# Fitting a minibinder to a DUF3240 domain

How does a binder cover a greasy patch while satisfying the charged and polar groups around it? That is the problem posed by this site on a DUF3240 domain-containing protein from Sterolibacteriaceae, where leucines and a phenylalanine lie among glutamates, a glutamine and an arginine. Every structure and effect described here comes from computational prediction, with nothing measured.

The target sequence: MRPDSDACLKLILPRALEEQVVEFLLHRPQLAGAFVACAVDGHGSSRFMVSAGEEVRGRTERVKIEILTREDMARELVQELRALLPDTNVSYWITAVLAAGSFS

The starting minibinder, 94 residues long: NAYVPPEQEAKNQKAIREQRKAFARLTLFILDMMKEYEAKGDKKKLRQFERFLEQLNEIMREYNKLLNEGAPFEEFNAVFEKFLALEKEAKGKA

This is the structural model for those sequences.
Amino acid sequence: MRPDSDACLKLILPRALEEQVVEFLLHRPQLAGAFVACAVDGHGSSRFMVSAGEEVRGRTERVKIEILTREDMARELVQELRALLPDTNVSYWITAVLAAGSFS
Amino acid sequence: NAYVPPEQEAKNQKAIREQRKAFARLTLFILDMMKEYEAKGDKKKLRQFERFLEQLNEIMREYNKLLNEGAPFEEFNAVFEKFLALEKEAKGKA
């Protein structure tokens, strides 16, 4: 657990990009302390989602990745992820975290 | 699209996943070199690695277009050969 985590960077991305992003995060442990990924279905917001054209192979699966870290590190991750994911259908937002920890 | 046996399709998809991981590793390498050269004030090397990143971005865009089009595996491999040439050049200049 990264000490003093105060932010959560959330990414929504096409499933095809999941392994590329996870590989990147695993090589940035100083920035991306703990993270999780889960399959999600994207709905509603056309500004952040490719409409019916996303992955025409009959798959519209999205992945949400949540990264618990410091705000400055989350912002740096976004800058580096822009280099990794040029012109891709990836959305992000950063939320404040009031407290974080582990019971072990 | 031509028929691909299930075993070969599984191998192709595994190769695509590994190729995408390689994109991530080279991106990290180039970003690290850019930070190093910027800290040293080496503007020539910084610009050189900025250009390597631009070339990598074009390769990744081409690769992603093939994915969106449902292209056969051979086309992904052809684009990946461009990646391998770029990787060799960038690591040789570091």

The binder's first helix runs across target Gln20, Glu23 and Phe24, and its second meets the stretch from target Ala83 to Asp87. Each step mutates the running best, which is initially this starting design.

## M60L

What's the verdict on M60L? Favourable: predicted binding improves, and the mutation is carried forward. On the binder's second helix, leucine rests against target Leu84 and Pro86, just as methionine does. Being less flexible, it may fill this nonpolar spot at a lower cost in lost motion. Contacts also shift on the first helix, where binder Arg20 engages target Leu17 and Gln20 more fully.

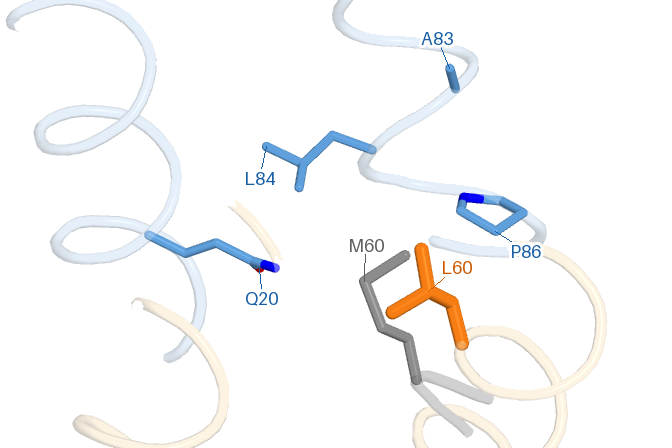
M60L beside target Gln20, Ala83, Leu84 and Pro86, with the old side chain gray, the new one orange and target residues blue. Dashes in these pictures mark polar contacts in a single prediction; a bond that most other predictions lack is treated as absent in the text.

## A24F and L28K

Do A24F and L28K together help or harm? They harm predicted binding badly and are dropped. In the first helix, binder Ala24 nestles against target Glu23, Phe24 and Leu84, while binder Leu28 lies along target Phe24, His27 and Arg28. The variant cannot be placed reliably. Crowding at position 24 or a positive charge near target Arg28 could be responsible.

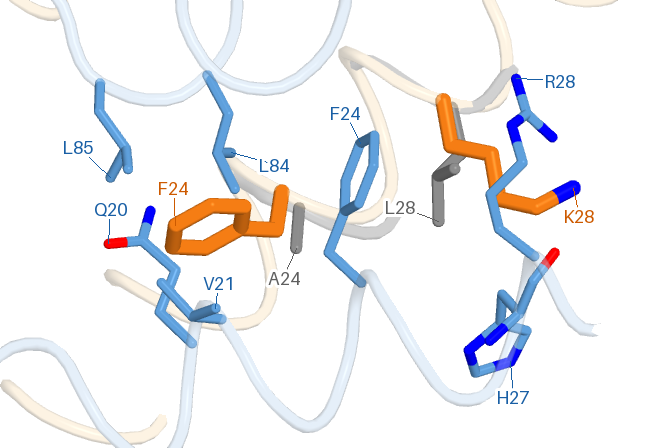
A24F and L28K laid onto the earlier design's pose, near target Phe24, His27, Arg28 and Leu84.

## T27I

How should T27I compare with the running best? Binding is likely to be greatly impaired, so threonine stays. Binder Thr27 touches target Ala83 and Leu84, but with isoleucine no dependable complex emerges. Although those neighbours are nonpolar, the space may be too tight for a larger branched side chain.

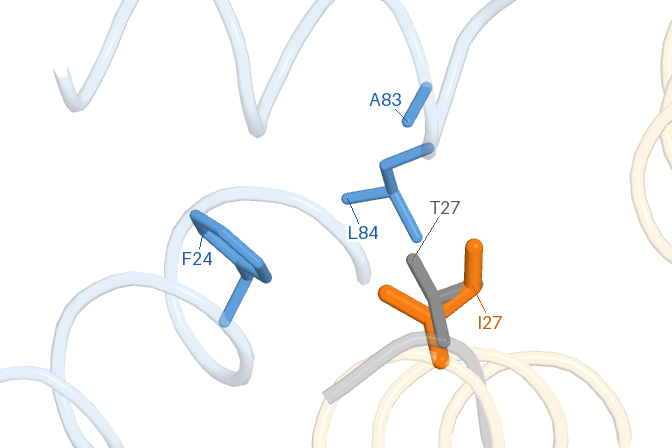
T27I with target Phe24, Ala83 and Leu84.

## R17N and K35V

What's the verdict on R17N with K35V? Unfavourable, with much weaker predicted binding. Toward opposite ends of the first helix, binder Arg17 forms a salt bridge with target Glu19, and binder Lys35 pairs with target Glu76 and Glu80. The neutral replacements leave the binder's placement uncertain. Lost charge pairing is a plausible cause, though neither mutation can be blamed individually.

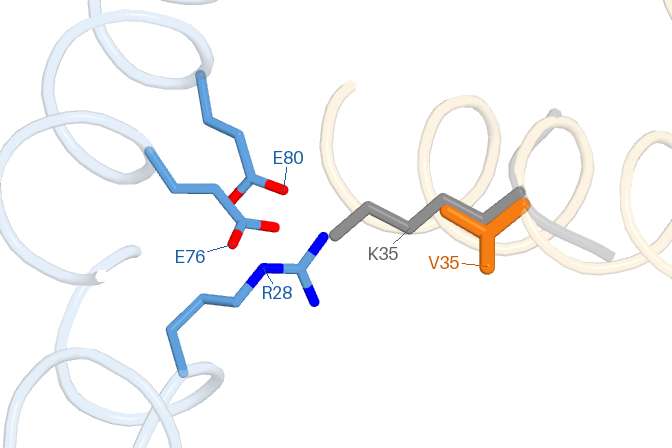
K35V laid onto the earlier design's pose, near target Arg28, Glu76 and Glu80.

## A24S

Does A24S help or harm? It harms modelled binding severely, leaving no trustworthy arrangement of the two proteins. Serine adds only a hydroxyl to binder Ala24, but this position faces target Phe24 and Leu84. A hydroxyl buried there would probably give up water without finding a good hydrogen-bond partner.

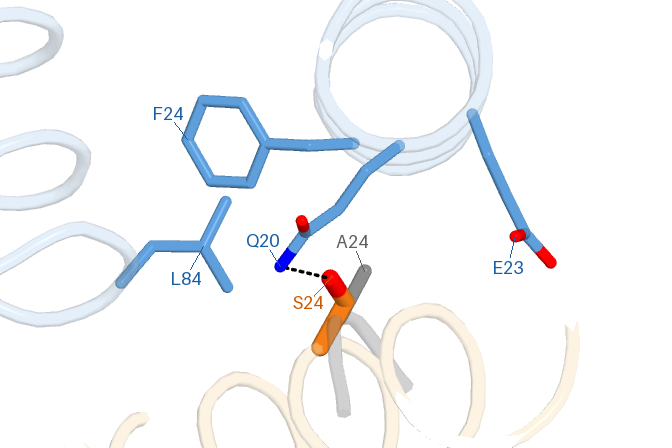
A24S among target Gln20, Glu23, Phe24 and Leu84.

## N68Y

What should we expect from N68Y? Binding is likely far poorer than for the running best. Binder Asn68, on the second helix, only grazes target Asp87, yet the tyrosine variant has no convincing docked position. That faint original contact does not explain so large a loss.

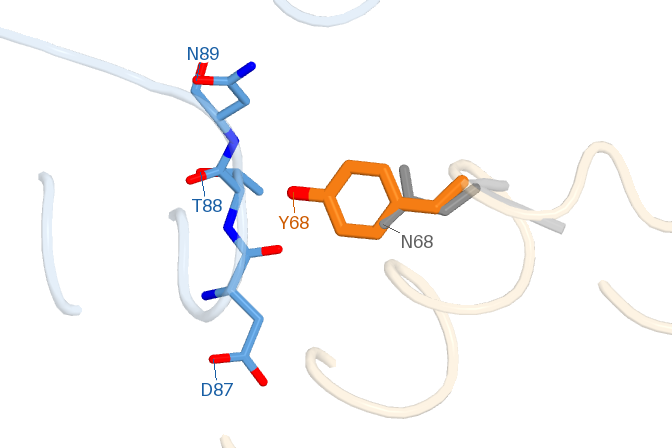
N68Y laid onto the earlier design's pose, near target Asp87, Thr88 and Asn89.

## L28G

What's the verdict on L28G? Neutral. Predicted binding is essentially unchanged, and leucine stays. Glycine gives up the side-chain contacts with target Phe24, His27 and Arg28, while its backbone hydrogen-bonds to that arginine. Binder Thr27 also reaches target Phe24, so small rearrangements may offset the missing leucine.

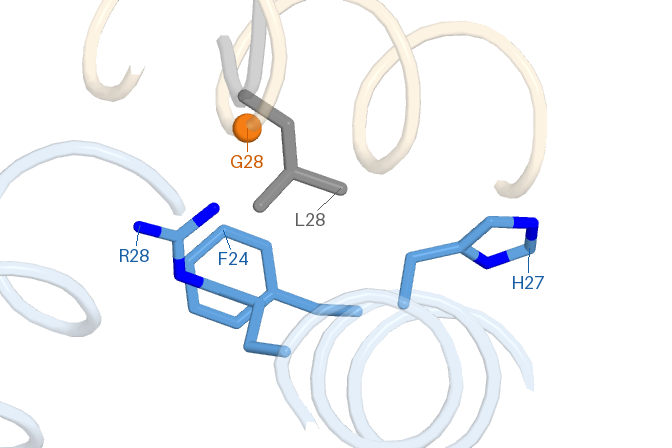
L28G opposite target Phe24, His27 and Arg28.

## N57Q and N64Y

Do N57Q and N64Y help or harm? They help predicted binding, and both join the running best.

On the second helix, binder Asn57 only brushes target Ala83 and Pro86. The longer glutamine hydrogen-bonds to the backbone of that alanine and leans on the proline. Binder Asn64 touches target Thr88 and bonds to the backbone of target Pro86. Tyrosine trades that bond for broad contact with target Leu17, Leu85, Pro86 and Thr88, plus hydrogen bonds to target Gln20 and the backbone of Leu84. Meanwhile, binder Arg20 loses its hydrogen bonds to target Gln20 and its contact with Leu17.

A ring tipped with a hydroxyl seems well suited to this mixed surface, but the credit belongs to the pair.

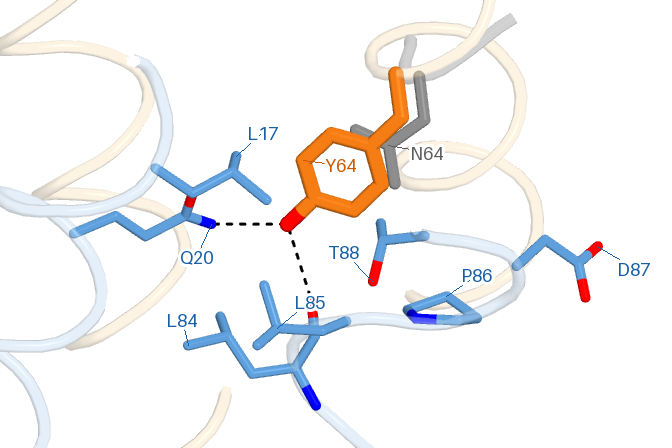
N64Y with target Leu17, Gln20 and the stretch from Leu84 to Thr88.

## N68E

How should N68E fare against the running best? Binding is likely comparable, and the mutation is not kept. Neither asparagine nor glutamate holds a lasting contact with the target here, so the added charge probably has little to act on.

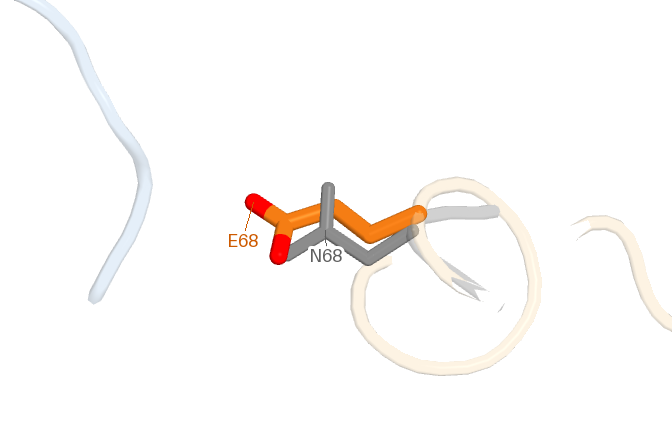
N68E, with no target residue close enough to be drawn.

## L28Y and K35Y

What's the verdict on L28Y with K35Y? Strongly unfavourable for predicted binding, with the complex left unresolved. One tyrosine may crowd the space that binder Leu28 occupies beside target Phe24 and His27. The other removes the charge that pairs with target Glu76 and Glu80. This step cannot separate the two effects.

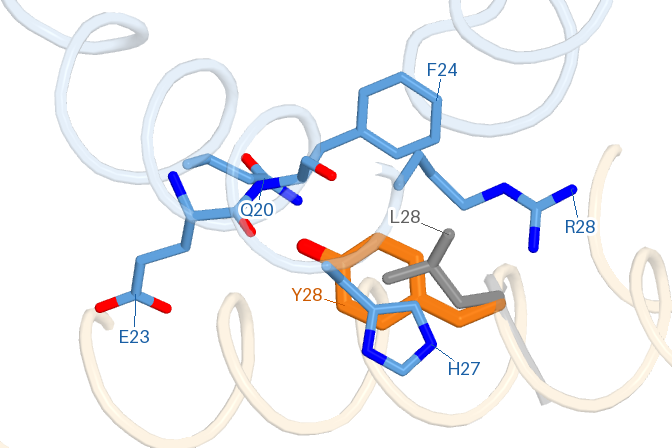
L28Y near target Glu23, Phe24, His27 and Arg28.

## K35T and Y64M

Do K35T and Y64M help or harm? They do great harm to expected binding, and the binder's position becomes unclear. Threonine cannot reproduce the salt bridges of binder Lys35. Methionine lacks the ring and hydroxyl that binder Tyr64 presents to target Leu17, Gln20 and the loop around Pro86. Either loss, or both, could matter.

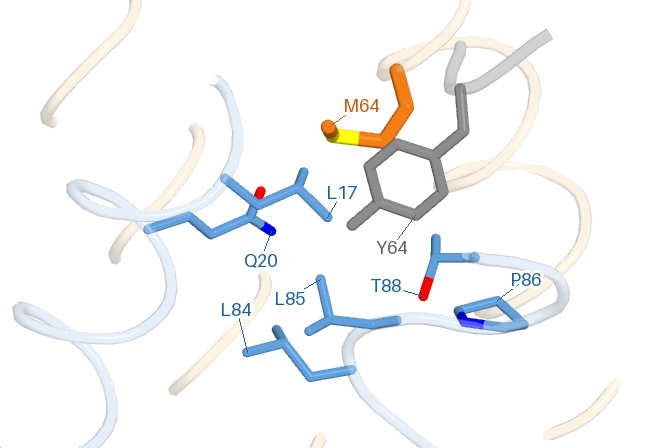
Y64M beside target Leu17, Gln20, Leu84, Leu85, Pro86 and Thr88.

## P5S

What is the expected effect of P5S? Binding is likely on a par with the running best, which keeps its proline. This position lies in a loop near the binder's N-terminus, where neither residue consistently meets the target.

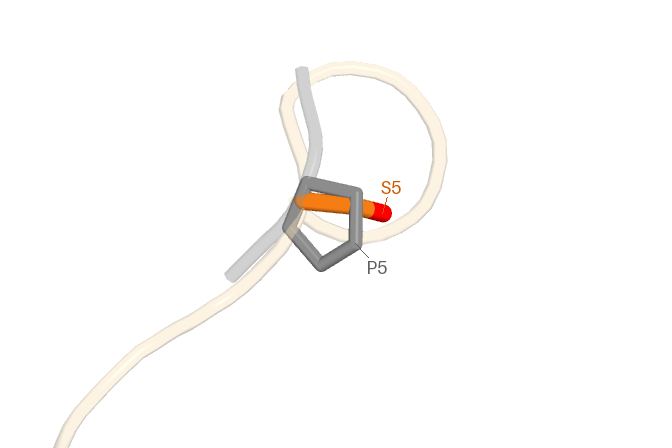
P5S, with no target residue near enough to show.

## A24F

What's the verdict on A24F alone? Unfavourable, with far weaker computed binding. The ring keeps alanine's contacts with target Phe24 and Leu84, loses Glu23, and adds Gln20 and Leu85. Elsewhere, binder Lys21, Thr27 and Leu28 lose touch with target Glu19, Phe24 and Arg28, respectively. The bulky residue appears to gain its own contacts by unseating the helix around it.

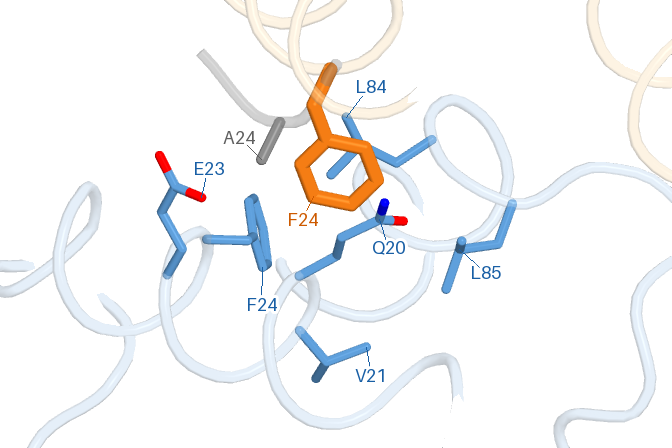
A24F among target Gln20, Glu23, Phe24, Leu84 and Leu85.

## K21R

Does K21R help or harm? Neither, really, as far as predicted binding goes, so lysine remains. Binder Lys21 lies against target Glu19 and Glu23, whereas arginine engages only Glu23 and forms a salt bridge with it. Both offer a positive charge to an acidic edge, which may make them interchangeable.

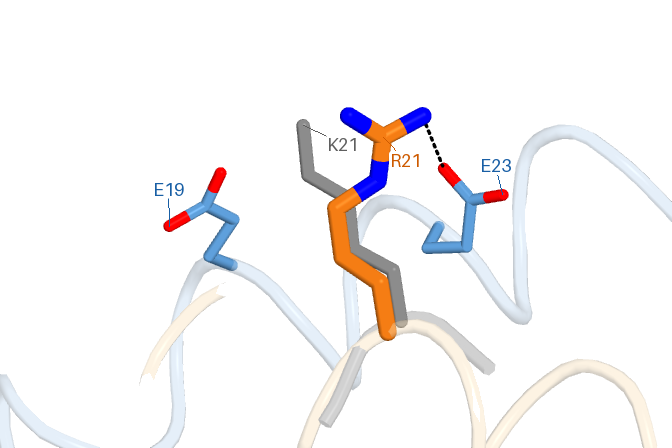
K21R facing target Glu19 and Glu23.

## L60I

Where should L60I stand relative to the running best? Binding is likely much impaired. Binder Leu60 reaches both target Leu84 and Pro86, but isoleucine retains only the proline. Binder Tyr64 also loses its hydrogen bond to the backbone of target Leu84. Since leucine and isoleucine are isomers, shape is the probable cause: branching closer to the backbone seems to fit poorly here.

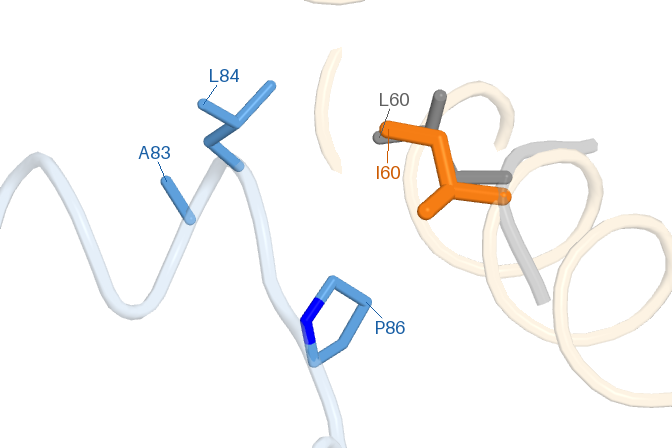
L60I next to target Ala83, Leu84 and Pro86.

## R20L

What's the verdict on R20L? Favourable: modelled binding improves, and this variant becomes the running best. On the first helix, binder Arg20 touches target Gln20 and hydrogen-bonds to the backbone of target Ala16. Leucine gives up that bond, adds contact with target Leu17, and bonds to Gln20 through its own backbone. A compact hydrocarbon may suit this spot, especially as binder Tyr64 also covers target Leu17.

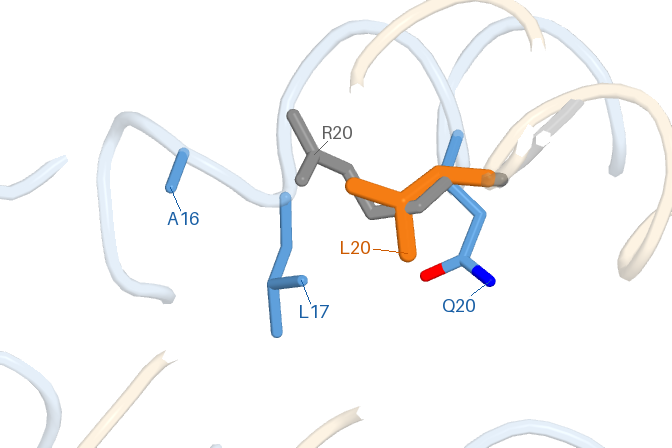
R20L with target Ala16, Leu17 and Gln20.

## F23Y and L28S

Do F23Y and L28S help or harm? Neither: predicted binding holds about level, and the pair is set aside. At binder position 23, either ring merely skims target Gln20 and Leu84. Binder Ser28 keeps leucine's contact with target Phe24 and hydrogen-bonds to target Arg28 and the backbone of His27. Those polar interactions may compensate for the smaller nonpolar surface.

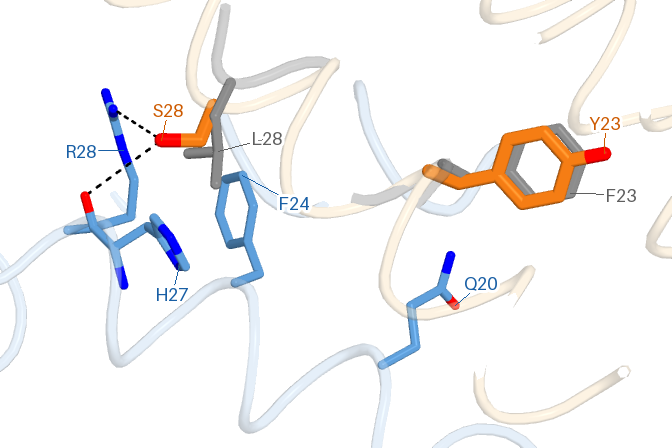
L28S and F23Y near target Gln20, Phe24, His27 and Arg28.

## N68R

What should N68R do to binding? It is likely to stay close to that of the running best, so asparagine is retained. Binder Asn68 now touches target Phe48 and bonds to the backbone of target Met49. Arginine bonds to the backbone of target Asp87 instead, apparently an even exchange.

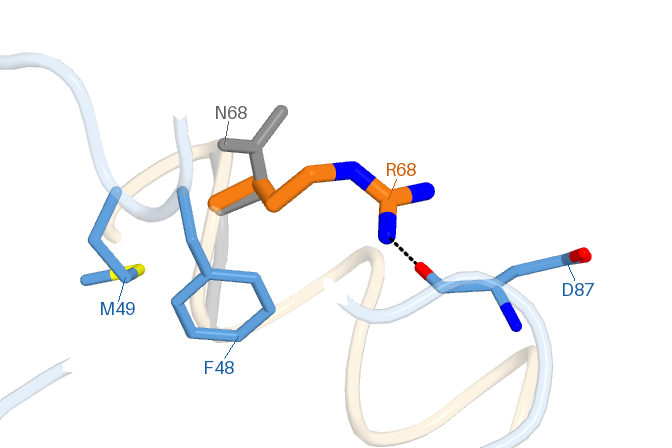
N68R with target Phe48, Met49 and Asp87.

## R25Y and L67I

What's the verdict on R25Y with L67I? Neutral. Expected binding hardly moves, and neither is adopted. At binder position 25, tyrosine replaces a salt bridge to target Glu23 with a hydrogen bond, while staying against Glu23 and His27. At binder position 67, isoleucine loses leucine's contact with target Met49 and only just reaches Ala16 and Leu17. Neither original interaction looks essential, though opposing effects could cancel.

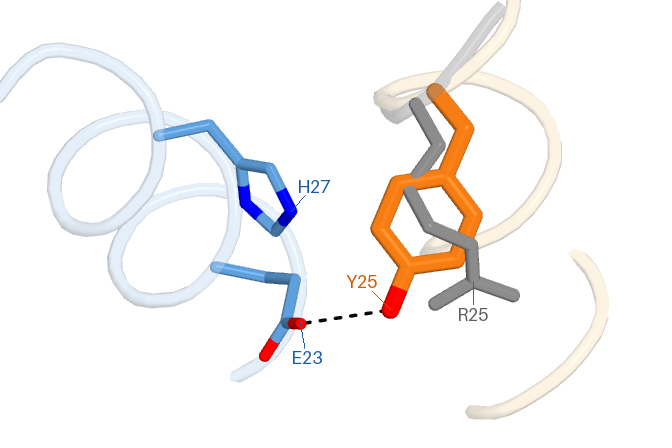
R25Y beside target Glu23 and His27.

## What this target wants from a binder

The best design carries R20L, N57Q, M60L and N64Y. Its predicted binding is far better than that of the starting design, and its interface is modelled with confidence.

Its sequence: NAYVPPEQEAKNQKAIREQLKAFARLTLFILDMMKEYEAKGDKKKLRQFERFLEQLQEILREYYKLLNEGAPFEEFNAVFEKFLALEKEAKGKA

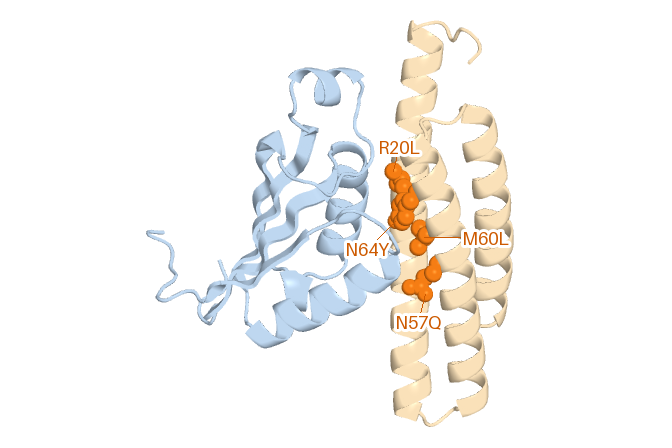
The final complex, with the target pale blue, the binder pale orange and side chains that differ from the start as orange spheres.

At the nonpolar centre, the predictions favour closely fitted side chains: binder Leu20 against target Leu17, binder Ala24 against target Phe24 and Leu84, binder Thr27 against target Ala83 and Leu84, and binder Leu60 against target Leu84 and Pro86. Beside these, they favour binder Gln57 and Tyr64 as a pair, combining surface contact with hydrogen bonds to the target's backbone.

Around the rim, they favour keeping positive charges opposite the target's glutamates, notably binder Arg17 and Lys35. Every variant lacking Lys35 fares much worse, although each carries a second mutation, so its importance remains an inference. There is more latitude at binder position 21, which accepts arginine, and position 28, which accepts glycine or, alongside F23Y, serine.

The predictions argue against a bulky ring or a hydroxyl at binder position 24, isoleucine at 27 or 60, and tyrosine at 68, even though glutamate and arginine are tolerated there. Added hydrophobic surface appears to pay only where its shape fits.